# Side-chain replacements in a nanobody against a HigB family toxin

The starting design was a nanobody modelled against a HigB family toxin from a type II toxin-antitoxin system.

Target: MRVISRKPLNEFARLYPDSQPGLSAWWKIMKAKSYERPSALKRDFPSASFIGGETTVFNIGGNKYRLVANIVYTMRTVFVEGVYTHIEYDRLTRAGLLGS

Starting nanobody: QVQLVESGGGLVQAGGSLRLSCAASGSLGSIVAKGWYRQAPGKERELVAAIVNERIIKYADSVKGRFTISRDNAKNTVYLQMNSLKPEDTAVYYCNFIDKIIIGGGSELEGYWGKGTPVTVSS

Predicted starting complex, target first:
């Protein structure tokens, strides 16, 4: 997949260094693979959640962190919306600011 | 201390337009989201429009095509242009800023709310 961009991953890992292995693994898989549909993605990322529209949520570092991305399968492109702690993710979800 | 000041509400006839403004003052960190919520009498507060991470724009389905969110980052101000207003848009409109602040080797989200600006749309 074309992934745009690594910057939010690097910024988050500076604040939360234990996120780095999971974020690096996610990046390597996404850069190496070309997914044509959500079911193909789910095979590599079984815990991924598909929330409204083209938004996909990945678990990073077990349940500690969330990577939120918009995935346009027809373009083979992944737009990173942000990386959050579990608490930050829950607050943004309750505010209606994630998904759809 | 961050303070939000809303303006531009009032009484308008159906089909009319209003422009809401919300200026943030004080010390802000990195803004994650800013936008508008509304609460009608006897209803829960709902998202109207937001700008997330400076590029992701969200609208409630009920306002798509009628409302436009915009900002002036130099003034820490968010705007809501409300066109083709309907009686169902009658509510108190609240602006919200979500700030990401660095604390103790991590970060937290800090939410700020305005006092609200009433909007009444008469038929």
């Amino acid at each position: 997949m074309r992934v745009i961009s690594r910057k939010p991953l690097n910024e988050f890992a500076r604040l939360y260094p234990d996120s780095q292995p999971g974020l690096s693994a996610w990046w390597k898989i996404m850069k190496a693979k070309s997914y044509e549909r959500p079911s193909a993605l789910k095979r590599d990322f079984p815990s991924a959640s598909f929330i409204g529209g083209e938004t996909t949520v990945f678990n990073i570092g077990g349940n500690k962190y969330r990577l939120v991305a918009n995935i346009v399968y027809t373009m083979r492109t992944v737009f990173v919306e942000g990386v959050y702690t579990h608490i930050e993710y829950d607050r943004l979800t309750r505010a209606g600011l994630l998904g759809s | 201390q961050v303070q939000l000041v809303e303006s531009g509400g009032g009484l308008v006839q159906a089909g009319g337009s209003l422009r809401l403004s919300c200026a943030a003052s004080g010390s802000l960190g990195s803004i994650v989201a800013k936008g508008w919520y509304r609460q009608a009498p006897g209803k829960e507060r709902e998202l109207v429009a937001a700008i997330v991470n400076e590029r992701i724009i969200k609208y409630a389905d009920s306002v798509k095509g009628r409302f436009t969110i915009s900002r002036d980052n130099a003034k820490n101000t968010v705007y809501l242009q409300m066109n083709s207003l309907k009686p169902e848009d009658t509510a108190v409109y609240y602006c919200n800023f979500i700030d990401k602040i660095i604390i103790g080797g991590g970060s937290e989200l800090e939410g700020y709310w305005g006092k609200g600006t009433p909007v009444t749309v008469s038929s």

Numbering is sequential along each chain, not by an antibody scheme. All structures and effects on binding are computed estimates, not measurements.

The binder's CDR1 rested on target Leu92 and Leu97, while CDR2 reached target Glu81, Tyr84 and the C-terminal tail. In CDR3, Lys100 formed a salt bridge with target Glu88, and Leu109 lay against the helix bearing target Glu88, Arg91 and Leu92. Each candidate was made from, and compared with, the baseline, the best design so far.

## 1. A33L and G106I

Binder Ala33 (CDR1) packed against target Leu97, and Gly106 (CDR3) grazed target Leu15 and Tyr16. Predicted binding was greatly diminished by the pair. No reliable complex emerged, perhaps because one or both sites lacked room.

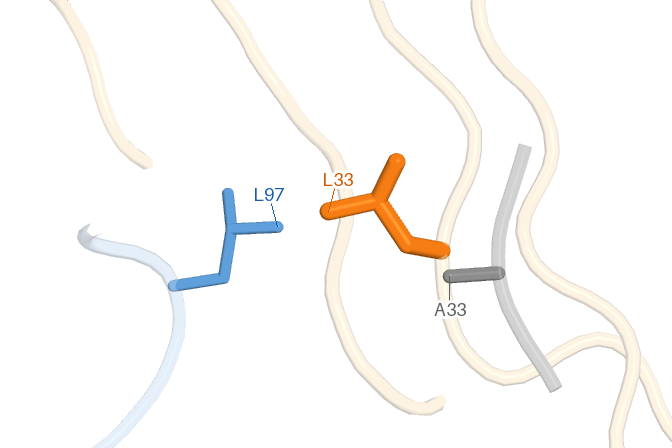
A33L beside target Leu97, with the old side chain gray, the new one orange and the target blue. Throughout, dashed lines are the polar contacts of just the one model drawn; some don't hold up in repeat predictions, and the text doesn't count them.

## 2. D99I

Binder Asp99 (CDR3) had no lasting target contact. With D99I, predicted binding moved upward, and this candidate became the baseline. Isoleucine made no lasting contact either, so the interface did not explain the gain.

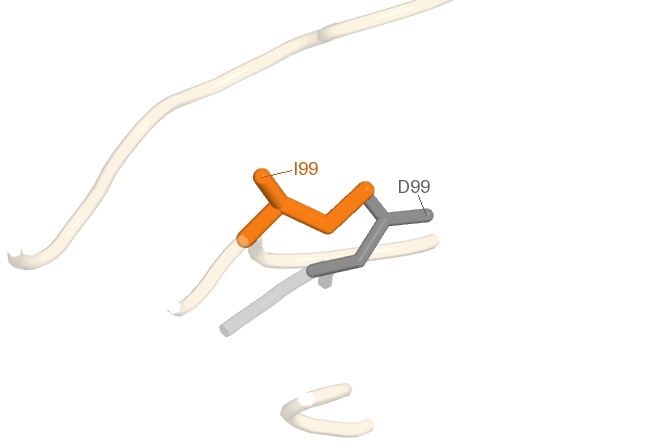
D99I, with no target residue near enough to draw.

## 3. R55I and I98G

Binder Arg55 (CDR2) lay against target Phe79 and formed a salt bridge with target Glu81; Ile98 (CDR3) brushed target Leu92 and Leu97. The candidate was predicted to bind far more loosely. Its placement was uncertain, possibly through loss of the charge pair, a floppier loop, or both.

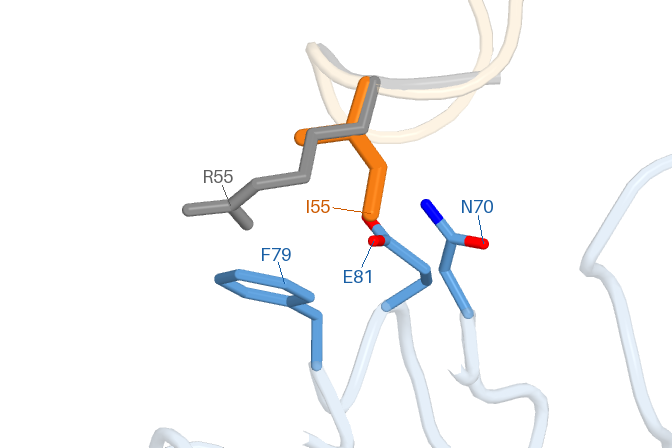
R55I with target Asn70, Phe79 and Glu81.

## 4. N53R

Binder Asn53 (CDR2) hydrogen-bonded to target Tyr84 and the backbone of target Glu81. Taking on N53R brought a predicted loss of binding. Arginine kept the Glu81 contacts but lost the Tyr84 bond and formed no salt bridge, suggesting a poor fit for a long, charged side chain.

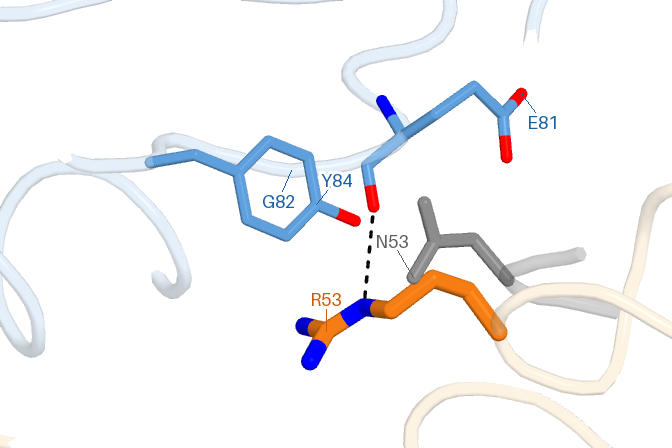
N53R with target Glu81, Gly82 and Tyr84.

## 5. E108D

Binder Glu108 (CDR3) only skimmed target Glu88. Predicted binding was essentially unaffected by E108D, and the baseline stood. Aspartate gained a salt bridge with target Arg91, but exposed charge pairs often contribute little because water competes for them.

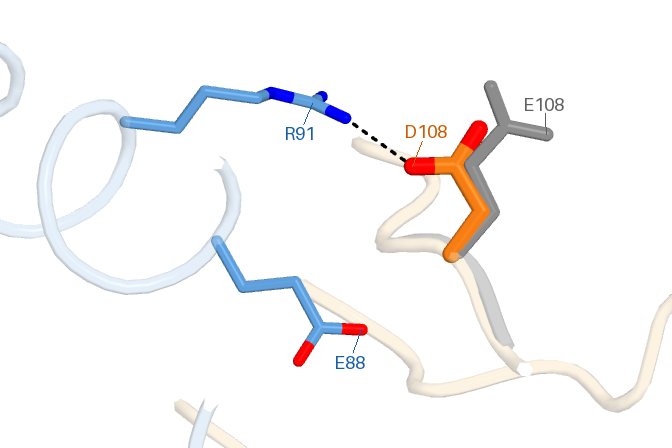
E108D with target Glu88 and Arg91.

## 6. L109Y

Binder Leu109 packed against target Glu88 and Leu92, its backbone hydrogen-bonded to target Arg91. With L109Y, predicted binding moved downward. The pose shifted, and tyrosine met target Ile87, Glu88 and Arg91 while losing Leu92 and the backbone bond. The ring probably did not fit leucine's niche.

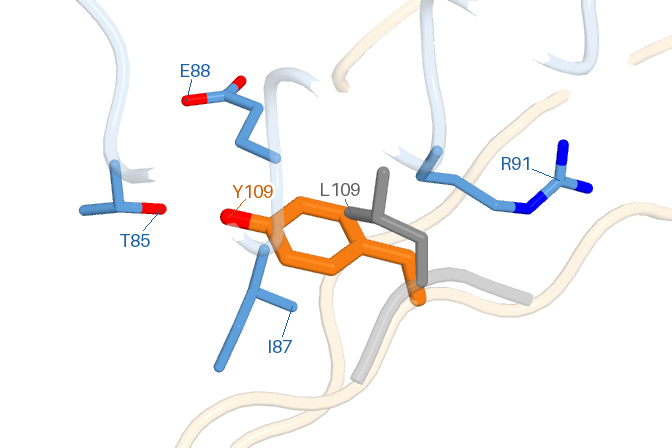
L109Y with target Ile87, Glu88 and Arg91.

## 7. I99T and K100I

Binder Ile99 had no persistent contact, whereas Lys100 bonded to target Glu88 and the backbone of target Val83. The candidate was predicted to bind more loosely. Ile100 packed against target Tyr84 but lost both polar links, a plausible cause, although Thr99 also undid an earlier favorable replacement.

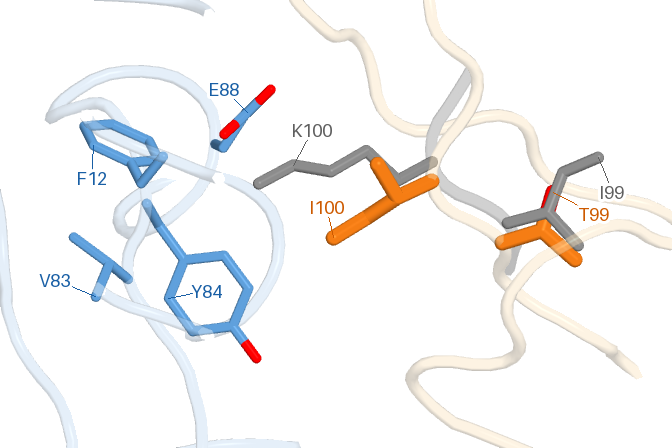
K100I and I99T with target Val83, Tyr84 and Glu88.

## 8. L109R

Binder Leu109 sat on the target helix at Glu88 and Leu92. Adopting L109R brought a large predicted loss of binding, with no dependable pose. Arginine presumably suited neither the nonpolar target Leu92 nor the like-charged target Arg91.

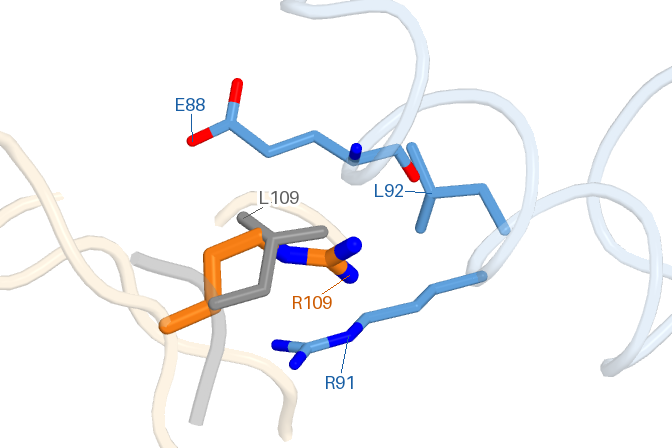
L109R with target Glu88, Arg91 and Leu92.

## 9. K100T

Binder Lys100 linked target Glu88 and the backbone of target Val83. Predicted binding was diminished by K100T. Threonine held no lasting contact, suggesting that this position needed reach and positive charge.

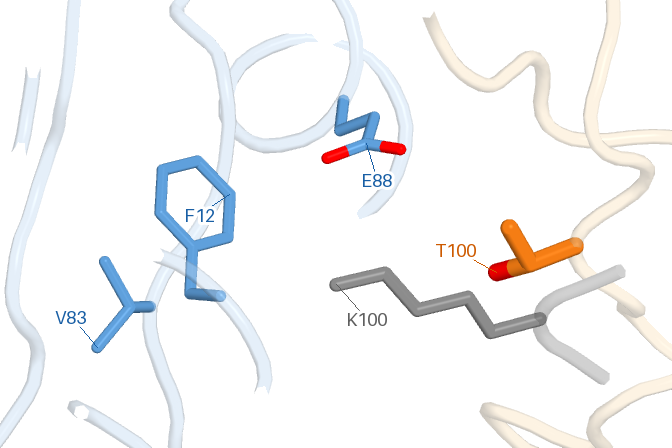
K100T with target Phe12, Val83 and Glu88.

## 10. G106L and L109R

Binder Gly106 lightly touched target Leu15 and Tyr16, while Leu109 rested on the target helix. Predicted binding fell steeply, and no trustworthy complex formed. L109R had done as much alone, so the effect of G106L could not be read.

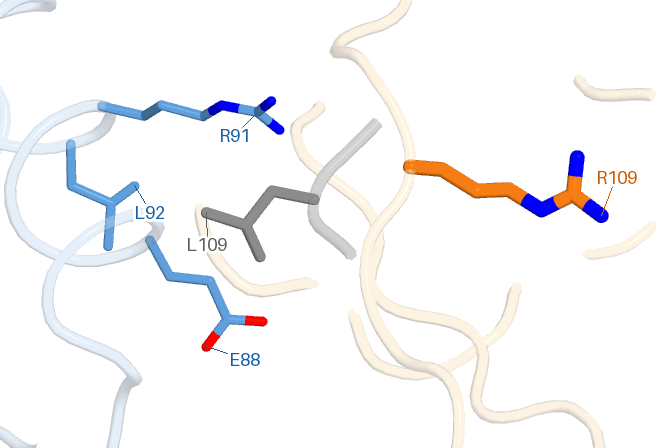
L109R with target Glu88, Arg91 and Leu92.

## 11. V52T

Binder Val52 (CDR2) packed against target Leu97 and Leu98. The candidate containing V52T was predicted to bind more tightly and became the baseline. Threonine contacted and hydrogen-bonded to target Glu81, although binder Asn53 lost its bond to target Tyr84. Adding a hydroxyl without adding bulk apparently suited this partly polar site.

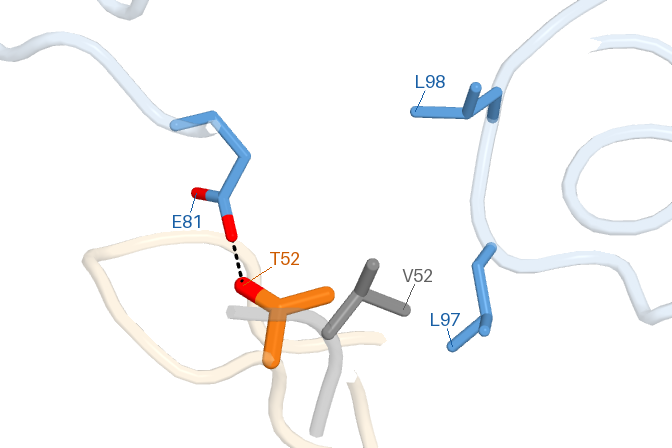
V52T with target Glu81, Leu97 and Leu98.

## 12. L109A and G111K

Binder Leu109 covered target Glu88, Arg91 and Leu92, and Gly111 (CDR3) grazed that arginine. The two replacements brought a large predicted loss of binding and no settled pose. Alanine may have left a gap, or lysine may have been repelled by target Arg91.

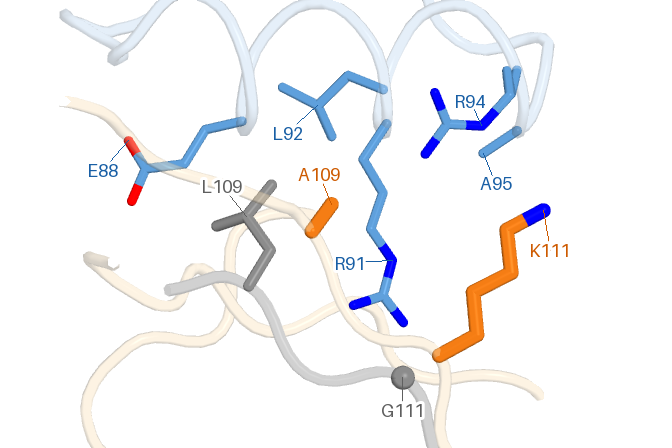
L109A and G111K with target Glu88, Arg91 and Leu92.

## 13. G106R and L109I

Binder Gly106 brushed target Leu15 and Tyr16, and Leu109 lay across the target helix. Predicted binding was diminished by the pair. Arg106 merely skimmed target Tyr16, while Ile109 packed only against target Glu88, with a backbone bond to Arg91. Isoleucine's different branching may have fitted less well, though neither replacement was tested alone.

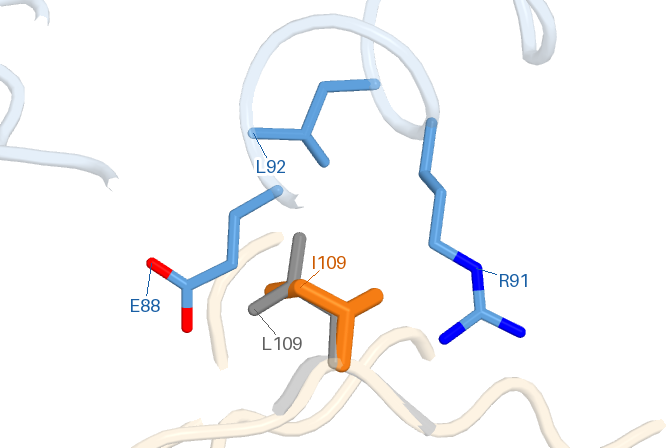
L109I with target Glu88, Arg91 and Leu92.

## 14. E110S

Binder Glu110 (CDR3) made glancing contact with target Arg91. With E110S, predicted binding held about level, and the baseline stood. Serine touched just as lightly, suggesting that the charge had mattered little.

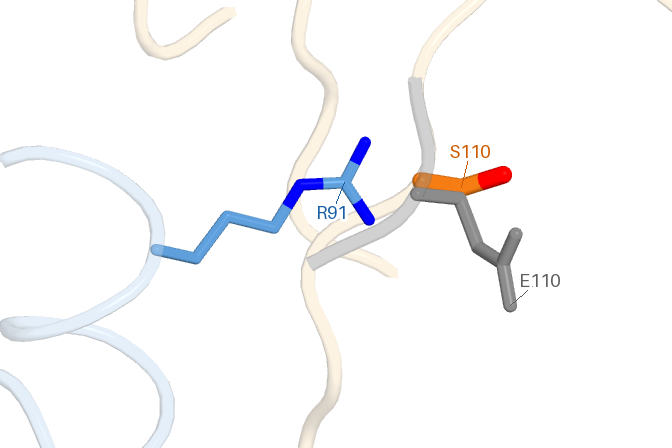
E110S beside target Arg91.

## 15. K34R and N53I

Binder Lys34 (CDR1) had no stable contact, and Asn53 now only brushed target Glu81. The candidate was predicted to bind more tightly and became the baseline. Arg34 also lacked lasting contact, but Ile53 packed against target Val68, Glu81 and Tyr84. Binder Thr52 traded its Glu81 bond for one to the backbone of target Leu97. Better nonpolar packing was plausible, but credit could not be divided between the replacements.

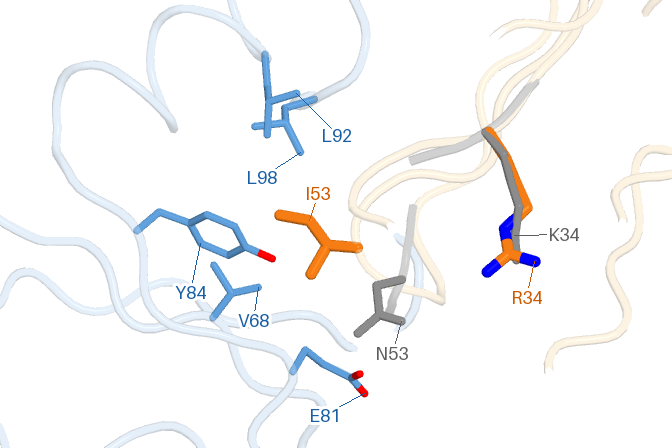
N53I and K34R with target Val68, Glu81 and Tyr84.

## 16. I101R

Binder Ile101 (CDR3) made no sustained target contact. Adopting I101R left predicted binding about the same, and the baseline stood. Arginine also stayed clear of the target, which probably explained the tolerance.

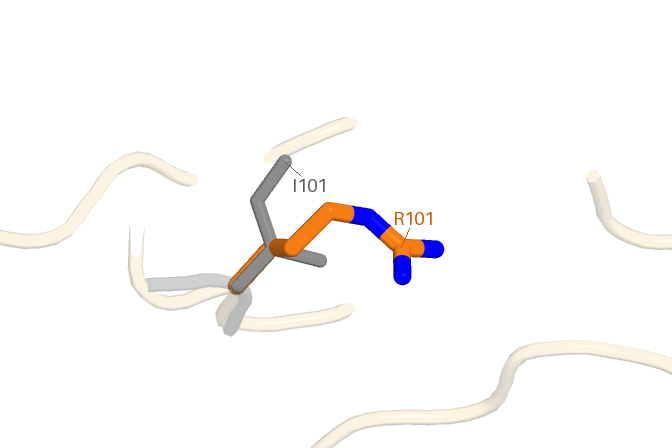
I101R, with no target residue near enough to draw.

## 17. I53V and K100R

Binder Ile53 packed against target Val68, Glu81 and Tyr84, while Lys100 engaged target Val83, Tyr84 and Glu88. Predicted binding was essentially unaffected by the pair, so the baseline remained. Arg100 reproduced lysine's contacts, as befitted another long cation. Val53 had only a backbone bond to target Glu81, but binder Thr52 regained its bond to that glutamate, perhaps compensating.

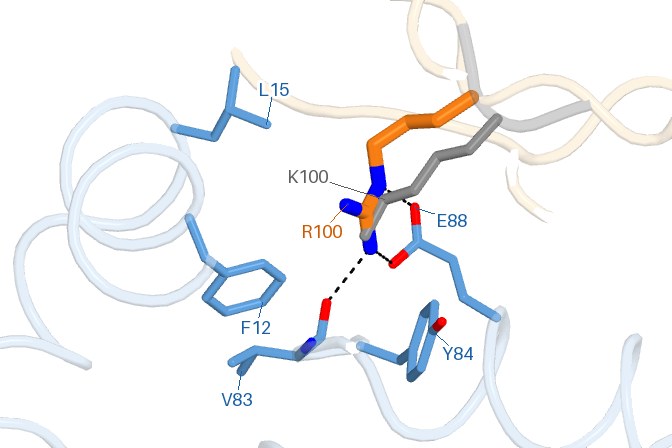
K100R with target Val83, Tyr84 and Glu88.

## 18. K58Y

Binder Lys58 (CDR2) ran lightly along the target's tail, from Gly96 to Ser100. With K58Y, predicted binding dropped sharply. Tyrosine grazed only target Gly96, and binder Leu47 and Thr52 lost their hold on target Leu97. The rigid ring may have displaced the tail, or lysine's charge may have favored the nearby C-terminus.

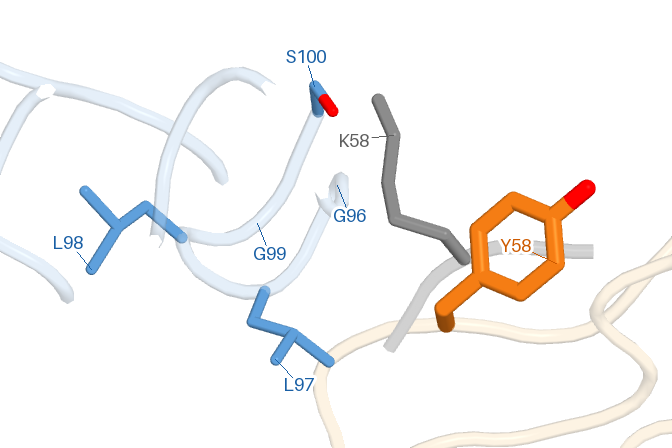
K58Y with the target's tail from Gly96 to Ser100.

## 19. T52W and L109Y

Binder Thr52 held target Leu97 and Leu98, and Leu109 covered target Glu88, Arg91 and Leu92. The candidate was predicted to bind far more loosely and had no convincing pose. L109Y had been unfavorable in an earlier baseline, and tryptophan may have added crowding.

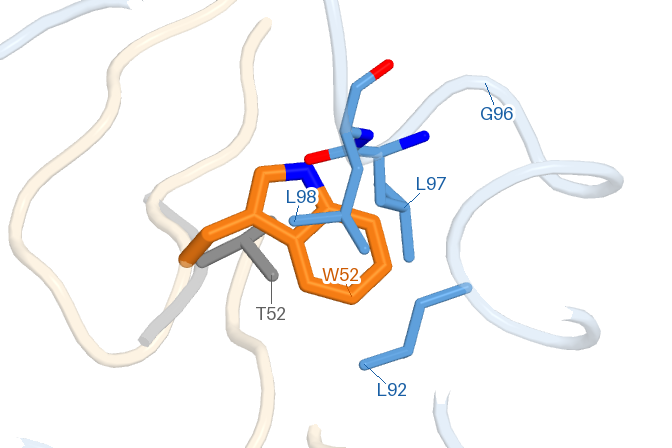
T52W with target Leu92, Leu97 and Leu98.

## The resulting design

The best design was candidate 15, carrying K34R, V52T, N53I and D99I. Its predicted binding was far better than that of the start, although the modelled interface was only moderately confident.

Final nanobody: QVQLVESGGGLVQAGGSLRLSCAASGSLGSIVARGWYRQAPGKERELVAAITIERIIKYADSVKGRFTISRDNAKNTVYLQMNSLKPEDTAVYYCNFIIKIIIGGGSELEGYWGKGTPVTVSS

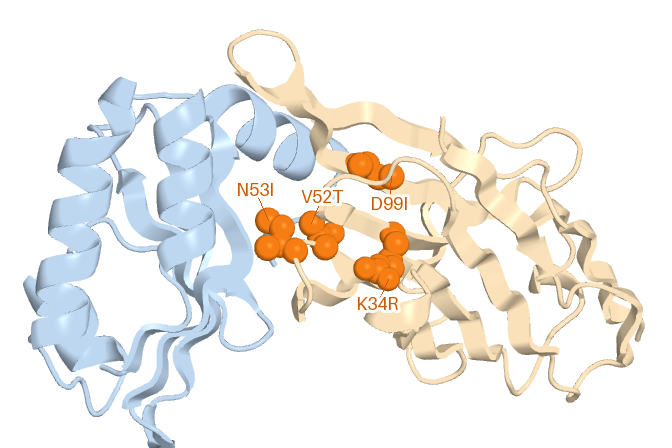
The final complex, with the target pale blue, the binder pale orange and the changed side chains as orange spheres.

## What the predictions favored

On the target's Glu88–Leu92 helix, the predictions favored leucine at binder position 109 and a long cation at 100, reaching target Glu88 and the Val83 backbone. Around target Glu81, they favored a small hydroxyl-bearing residue at binder 52 and a compact nonpolar one at 53, the latter tested only in pairs. Binder Arg55 supplied a salt bridge there, and Lys58 was worth keeping beside the target's tail. Isoleucine was preferred to aspartate at binder 99 for reasons the contacts did not reveal, while 101, 108 and 110 tolerated the replacements tried.

The predictions argued against tyrosine or arginine at binder 109, uncharged residues at 100, arginine at 53 and tyrosine at 58. Added bulk at 33, 52, 106 or 111 appeared only in unfavorable pairs, so those positions called for caution without being individually ruled out.